# A minibinder against an ArsR-type helix-turn-helix protein from Agromyces

## The covered surface

The binder covers a largely helical surface of an HTH arsR-type domain-containing protein from Agromyces. Nonpolar and aromatic side chains run along this surface, bordered by arginines and acidic residues. All structures and outcomes described here are computed predictions of the interface, not measurements.

Target sequence: MDPAAHPFAVLADPIGRRIVEVLAVGEHSAATLVEVLGMEFGLSRTAVSHRLGTLRRLGVVSAGVDPAEPRSRSYRLEHEFVGALEAETERVLRAFDHRYGSAERRAPLVDPPRPCRRIGGDDPESSCAAWRT

Starting binder sequence: MSEEEIFIFAIIPLLPIILQILEDFMKSNGMEGEEPKERLKNLKERFIEFVEAFIEELKKENQ

Here is the predicted structure of the unmutated complex.
């Protein structure tokens, strides 16, 4: 897995994390993201656009036409990125259950799904598969 | 403290944020069927159990 593309690494960055949080509640225009990040982090429009471009290249977000404002881009989270977050969370918690769990609360251990090798992958047994449409 | 305990301390603040992101995305995308809801509930319960067990383990090390 590319460390720069790891879903937890995306969220370790406070600005990337905030973008993901905002887009988790719905699609939002670039203008809305600029307003939020400008208010919260002091970022310029150019800095926000650069960060959105990076997240788009990583497969975290996608851009489309904003139906309410056709000259503006509308951003959303990629389903496959969200699936990668869930799968990695499951993997970490399963590893913890194995090391720290008591016998009373353990179901039999099962192998975790394979780690997501790339956001958008088509491996049906990878962690990304849980979030495919 | 082991390397694994250091890793766990690094991810504990992220996990509740991740769980909230998952919940928000599920609601905003109409993924409110029984299966996605149960998976999320299970992750939240396991996170709480994880934190409780980890804290108890740290307390034993300080005895």
């Amino acid at each position: 897995m590319d460390p720069a593309a790891h879903p937890f690494a995306v969220l370790a960055d406070p600005i990337g994390r905030r973008i993901v949080e905002v887009l988790a509640v719905g699609e939002h225009s670039a203008a809305t993201l600029v307003e939020v990040l400008g208010m919260e982090f002091g970022l310029s429009r150019t800095a926000v656009s650069h960060r959105l471009g990076t997240l788009r290249r990583l497969g975290v977000v996608s851009a489309g036409v904003d139906p309410a404002e056709p000259r503006s881009r509308s951003y959303r989270l990629e389903h496959e990125f969200v699936g990668a977050l869930e799968a990695e969370t499951e993997r970490v918690l399963r590893a913890f259950d194995h090391r720290y769990g008591s016998a009373e609360r353990r179901a039999p251990l099962v192998d975790p799904p394979r780690p997501c090798r790339r956001i958008g992958g088509d491996d049906p047994e990878s962690s990304c598969a849980a979030w495919r449409t | 403290m082991s390397e694994e305990e250091i890793f766990i301390f690094a991810i504990i603040p992220l996990l509740p944020i991740i769980l909230q992101i998952l919940e928000d995305f599920m609601k905003s995308n109409g993924m409110e069927g029984e299966e996605p809801k149960e998976r999320l509930k299970n992750l939240k319960e396991r996170f709480i159990e994880f934190v409780e067990a980890f804290i108890e383990e740290l307390k034993k090390e300080n005895q």

The 63-residue binder has two helices joined by a loop. Helix 1 runs from target Arg99 and Tyr100, past Leu11 and Val20, to Val25 and Trp131. Helix 2 follows the target from Glu86 to Tyr100. Each variant carries one or more swaps in the binder and is compared with the incumbent, the best design so far.

## The patch around target Val20 and Ala24

In I21F/L43M/F50L, the swaps replace binder Ile21, which touches target Leu11, Val20 and Glu21; Leu43, which touches Glu90 and Leu93; and Phe50, which touches Leu93 and Phe96. The predicted verdict is neutral for binding, and the starting design remains the incumbent. The new Phe21 leaves target Glu21 and reaches Ala24, Leu77, Val82 and Leu85. Binder Met43 adds target Glu86, while Leu50 keeps only Phe96. Gains and losses may cancel, but the swaps cannot be judged separately.

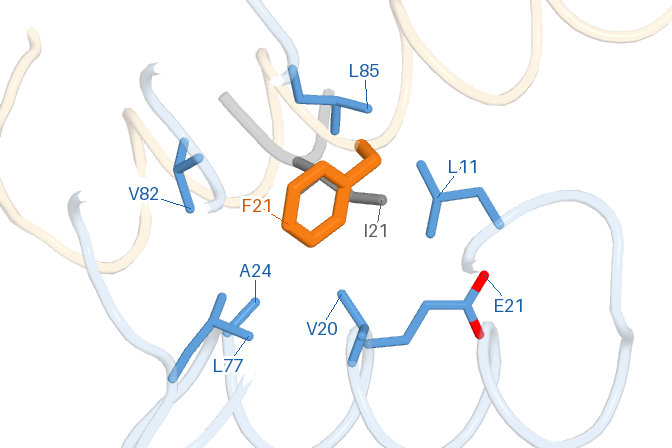
I21F near target Leu11, Val20, Leu77 and Val82, with the old side chain in gray, the new one in orange and target residues in blue. These views use one predicted model apiece and draw its polar contacts as dashes; a bond that most other predictions lack is treated as absent in the text.

F25Y adds a hydroxyl to a binder ring that lies against target Leu77, His79, Val82 and Trp131. The modelled grip neither tightens nor loosens. The tyrosine keeps these neighbors and forms a hydrogen bond to His79, along with a backbone hydrogen bond to target Ala24. The new bonds may merely repay the cost of taking polar groups out of water.

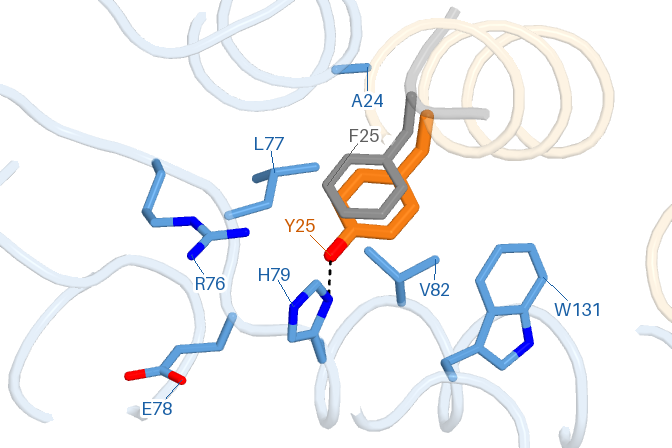
F25Y with target Ala24, Leu77, His79, Val82 and Trp131.

D24I removes the charge from binder Asp24, which rests on target Ala24 and Val25. Introducing it leaves the predicted affinity about the same. Isoleucine meets the same residues, while binder Phe25 and Met31 lose touch with target Trp131. A nonpolar side chain suits these neighbors in principle, but seems to offer no net benefit here.

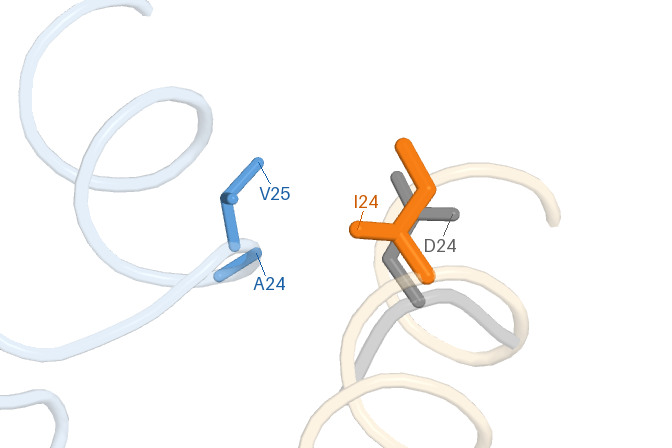
D24I beside target Ala24 and Val25.

## The face from target Val92 to Tyr100

F50Y alters binder Phe50, which sits on target Leu93 and Phe96. The calculation places this variant below the incumbent. The tyrosine retains only Phe96, and binder Glu4 loses its salt bridge to target Arg99. The added hydroxyl finds no hydrogen-bond partner on the target and may be too bulky or polar for the site.

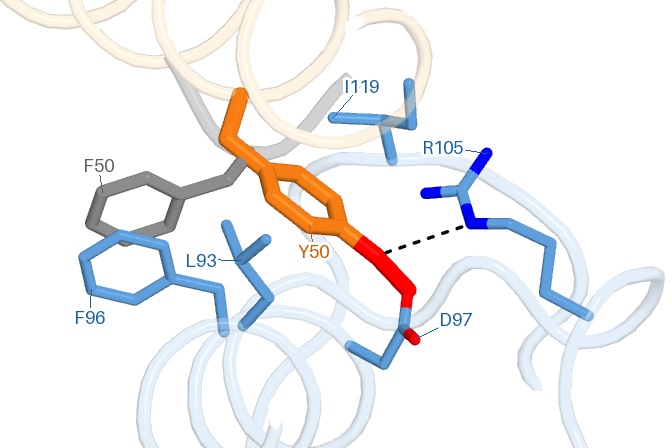
F50Y with target Leu93, Phe96 and Asp97.

I11V shortens binder Ile11, which touches target Val92. It makes no appreciable difference to predicted binding. The valine meets target Phe8 instead, suggesting that either branched nonpolar residue can find a suitable neighbor.

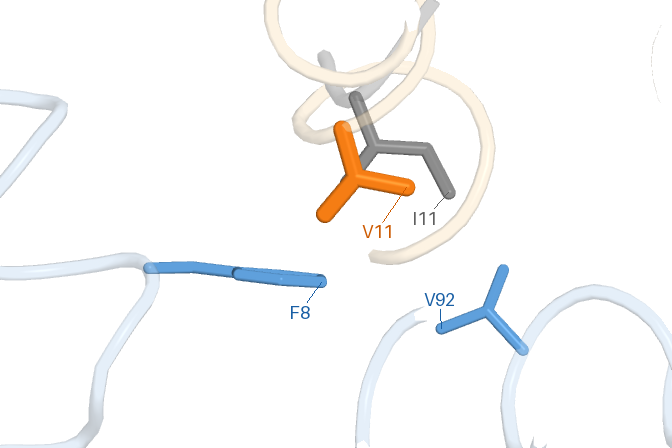
I11V with target Phe8 and Val92.

E4F replaces binder Glu4, the salt-bridge partner of target Arg99. On the computed evidence, it is neither a gain nor a loss for binding. The ring lies against target Phe96, Arg99 and Tyr100, so aromatic packing may make up for the missing charge pair.

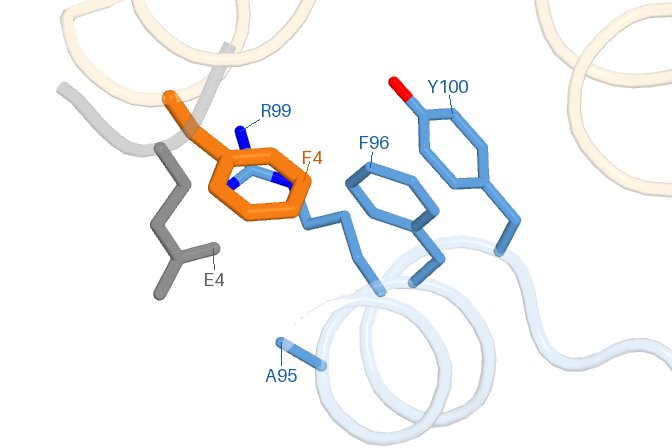
E4F near target Phe96, Arg99 and Tyr100.

F50L, now on its own, removes the binder ring that contacts target Leu93 and Phe96. The predicted effect on binding is neutral, and the starting design is still the incumbent. Leucine keeps both contacts, although binder Ile8, Phe54 and Glu57 disengage from target Tyr100. Position 50 apparently does not need an aromatic side chain.

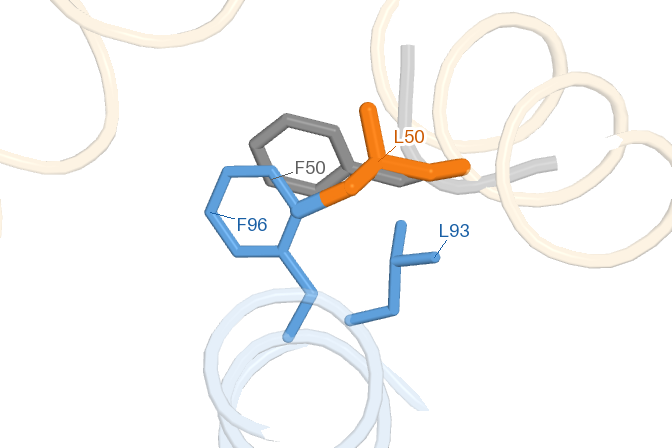
F50L against target Leu93 and Phe96.

## The core and its borders

I21H/L22M/E49L changes binder Ile21, set against target Leu11, Val20 and Glu21; Leu22, against Glu86 and Trp131; and Glu49, paired with Arg105. The predicted grip loosens sharply. The model finds no reliable placement for the binder, so new contacts cannot be assigned. A polar histidine in a mostly nonpolar patch is a plausible cause, as is the loss of a salt bridge, but no swap is isolated.

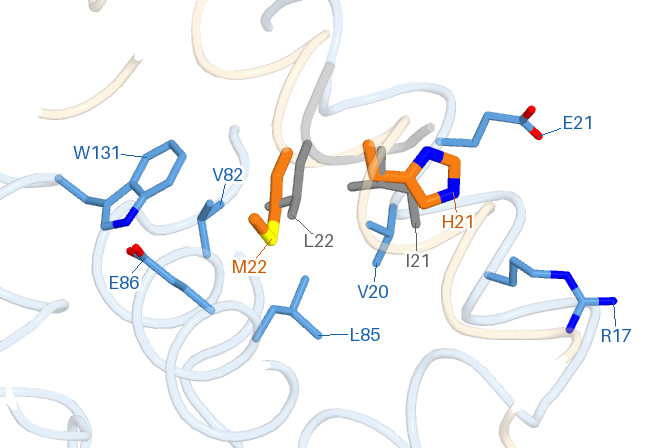
I21H and L22M with target Val20, Glu21, Glu86 and Trp131.

E57F replaces binder Glu57, which lies against target Tyr100 near the end of helix 2. Introducing it raises the predicted affinity, and this variant becomes the incumbent. The phenylalanine also meets Tyr100, probably offering the aromatic ring a better surface than a charged glutamate does. Elsewhere, binder Glu4 gains a hydrogen bond to Tyr100, and binder Ile18 and Phe47 reach target Leu85 and Leu93, respectively.

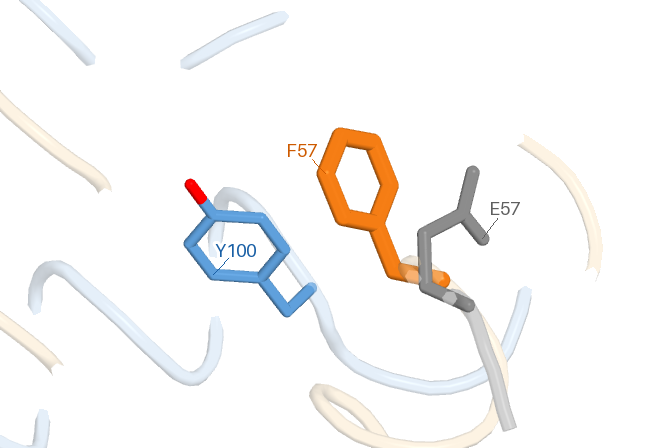
E57F beside target Tyr100.

E4K/L15Y/E49D is built on this new incumbent. There, binder Glu4 bonds to target Arg99 and Tyr100, Leu15 grazes Thr89 and Leu93, and Glu49 lies near the like-charged Asp97. The variant falls far below the incumbent in the prediction. Neither Lys4 nor Asp49 holds a lasting contact, whereas Tyr15 meets target Thr89, Val92 and Leu93 and hydrogen-bonds to the Thr89 backbone. Lysine may be repelled by Arg99, and the tyrosine may wedge the helices apart, though their shares are unknown.

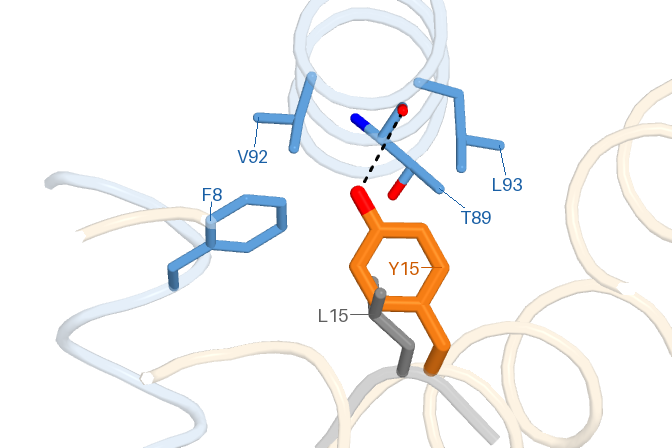
L15Y with target Phe8, Thr89, Val92 and Leu93.

R46K/E49P/A53M alters helix 2 of the binder. Its Arg46 touches target Leu93 and pairs with Asp97, despite lying close to Arg94; its Glu49 is also near Asp97; and its Ala53 touches Tyr100. The swaps make predicted binding weaker. Lys46 keeps Leu93 but loses the salt bridge, Pro49 only brushes target Phe96, and Met53 meets Phe96 in place of Tyr100. The lost charge pair could contribute, as could proline, which interrupts the backbone hydrogen bonding of a helix.

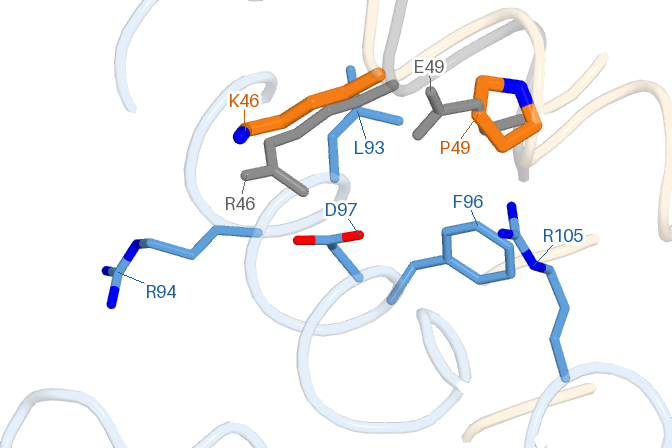
R46K and E49P near target Leu93, Arg94, Phe96 and Asp97.

I11M/I21Y/D24E alters helix 1. In the incumbent, binder Ile11 touches target Phe8 and Phe96, Ile21 touches Leu11, Val20 and Glu21, and Asp24 touches Ala24 and Val25. The computed result is a large loss for binding. Met11 keeps only Phe8, Tyr21 adds target Arg17, and Glu24 retains the same neighbors. Binder Glu4 also gives up Arg99 and Tyr100 for a salt bridge with target Arg91. Phenylalanine at position 21 was tolerated, whereas histidine and tyrosine both appear in large predicted losses. This suggests that the site disfavors polar rings, although each came with other swaps.

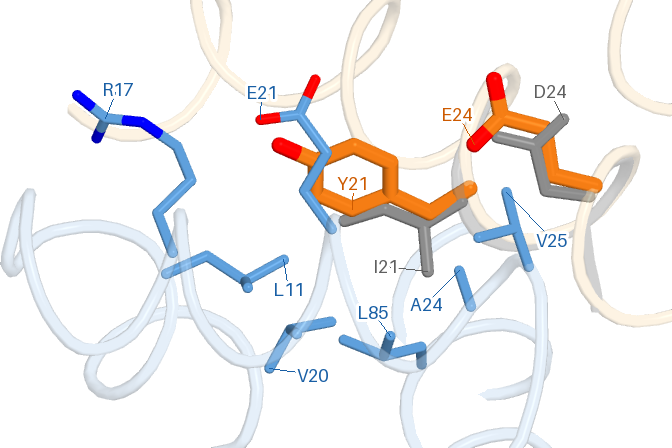
I21Y and D24E with target Leu11, Arg17, Val20, Glu21, Ala24 and Val25.

## Around target Leu93 and Phe96

F50W enlarges the binder ring that rests on target Leu93 and Phe96. The prediction marks it as destabilizing for binding. Tryptophan keeps only Phe96, binder Ile8 loses target Phe96 and Tyr100, and binder Glu4 loses its hydrogen bond to Tyr100. Taken with the tyrosine and leucine variants, this suggests little room for anything larger or more polar than phenylalanine.

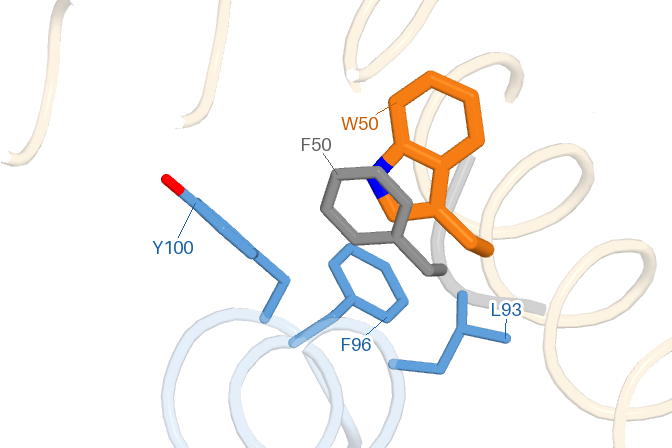
F50W with target Leu93, Phe96 and Tyr100.

L15S shrinks binder Leu15, which makes only light contact with target Thr89 and Leu93. The modelled grip loosens. Serine holds no persistent contact and the binder shifts, with its Ile18 leaving target Leu11 and its Phe54 leaving Tyr100. Leucine probably fills space that helps seat helix 1, a role that its slight contacts understate.

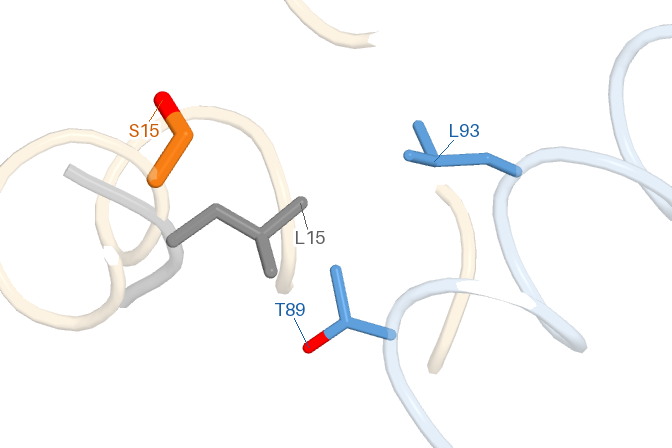
L15S near target Thr89 and Leu93.

I8T/M31I/F50L changes binder Ile8, which touches target Phe96 and Tyr100; Met31, a loop residue with no stable contact in the incumbent; and Phe50, on Leu93 and Phe96. Introducing these swaps raises the predicted affinity, and the variant, which retains E57F, becomes the incumbent. Thr8 makes no lasting contact, Ile31 settles on target Trp131, and Leu50 meets Phe96 and Tyr100. Binder Phe7 also reaches Tyr100, and binder Glu3 takes over the Arg99 salt bridge from Glu4. Smaller side chains may let the helices repack around the target's rings while the loop gains a foothold. F50L alone was neutral in the starting design, however, and no single swap can be credited.

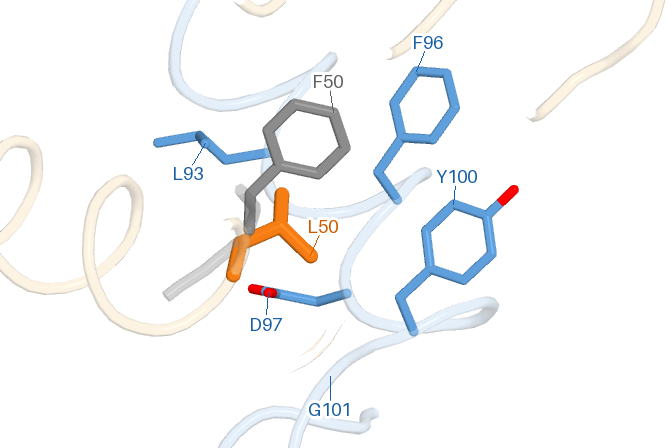
F50L with target Leu93, Phe96, Tyr100 and Gly101.

## The contact at target Arg17

I17T puts a smaller, polar side chain in place of binder Ile17, which lies against target Arg17. The calculation places it far below the incumbent. The threonine meets target Glu21 instead and the binder shifts, losing the Arg99 salt bridge and the contacts of its Phe7 with Tyr100 and its Ile11 with Phe96. Isoleucine probably covers the nonpolar part of the arginine side chain more effectively than threonine can.

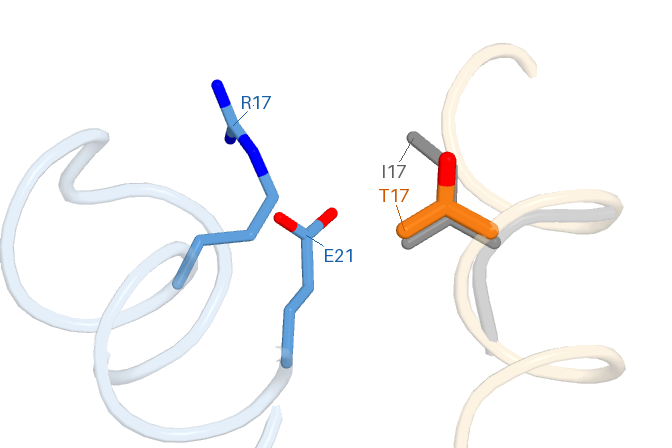
I17T with target Arg17 and Glu21.

I17T/F47H/K60R combines that swap at the Arg17 contact with changes to binder Phe47, which touches target Leu93, and Lys60, which has no regular partner on the target. It makes predicted binding weaker, though by less than I17T alone. Thr17 now touches both Arg17 and Glu21, His47 scarcely reaches Leu93, and Arg60 stays clear of the target. The Arg99 salt bridge is again lost, and binder Phe7 leaves target Phe96 and Tyr100. Reduced nonpolar packing is a likely cause, but the contacts do not clearly explain why the loss is milder.

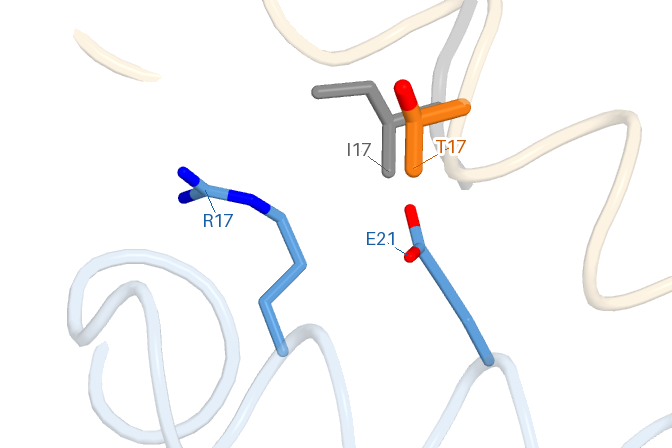
I17T, as part of I17T/F47H/K60R, with target Arg17 and Glu21.

## The interface as a whole

The best design overall carries I8T/M31I/F50L/E57F. It is predicted to bind better than the starting design, and its interface is modelled with confidence.

Final binder sequence: MSEEEIFTFAIIPLLPIILQILEDFMKSNGIEGEEPKERLKNLKERFIELVEAFIEFLKKENQ

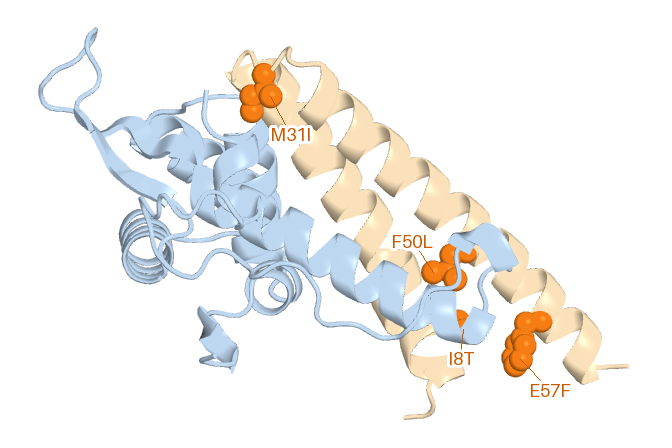
The final complex, with the target in pale blue, the binder in pale orange and the side chains that differ from the start as orange spheres.

The predictions favor a mostly nonpolar face on helix 1. Binder Ile17 covers target Arg17, Leu15 fills the space by Phe8, Thr89 and Leu93, and Ile18 and Ile21 meet the patch around Leu11. Toward the loop, binder Leu22, Phe25 and Ile31 gather around target Trp131, and position 25 accepts tyrosine as well.

At the other end, target Phe96 and Tyr100 are best served by nonpolar partners. Phenylalanine at binder position 57 is the only swap predicted to help on its own, and it joins binder Phe7, Leu50 and Phe54 around Tyr100. Position 50 suits leucine or phenylalanine. Salt bridges line the edges, joining binder Glu3, Arg39, Arg46 and Glu49 to target Arg99, Glu86, Asp97 and Arg105, respectively.

The predictions argue against small polar residues at binder positions 15 and 17, and against tyrosine or tryptophan at 50. With less certainty, since these swaps appear only in combinations, they also disfavor polar rings at 21, tyrosine at 15, a positive charge facing target Arg99 and proline within helix 2.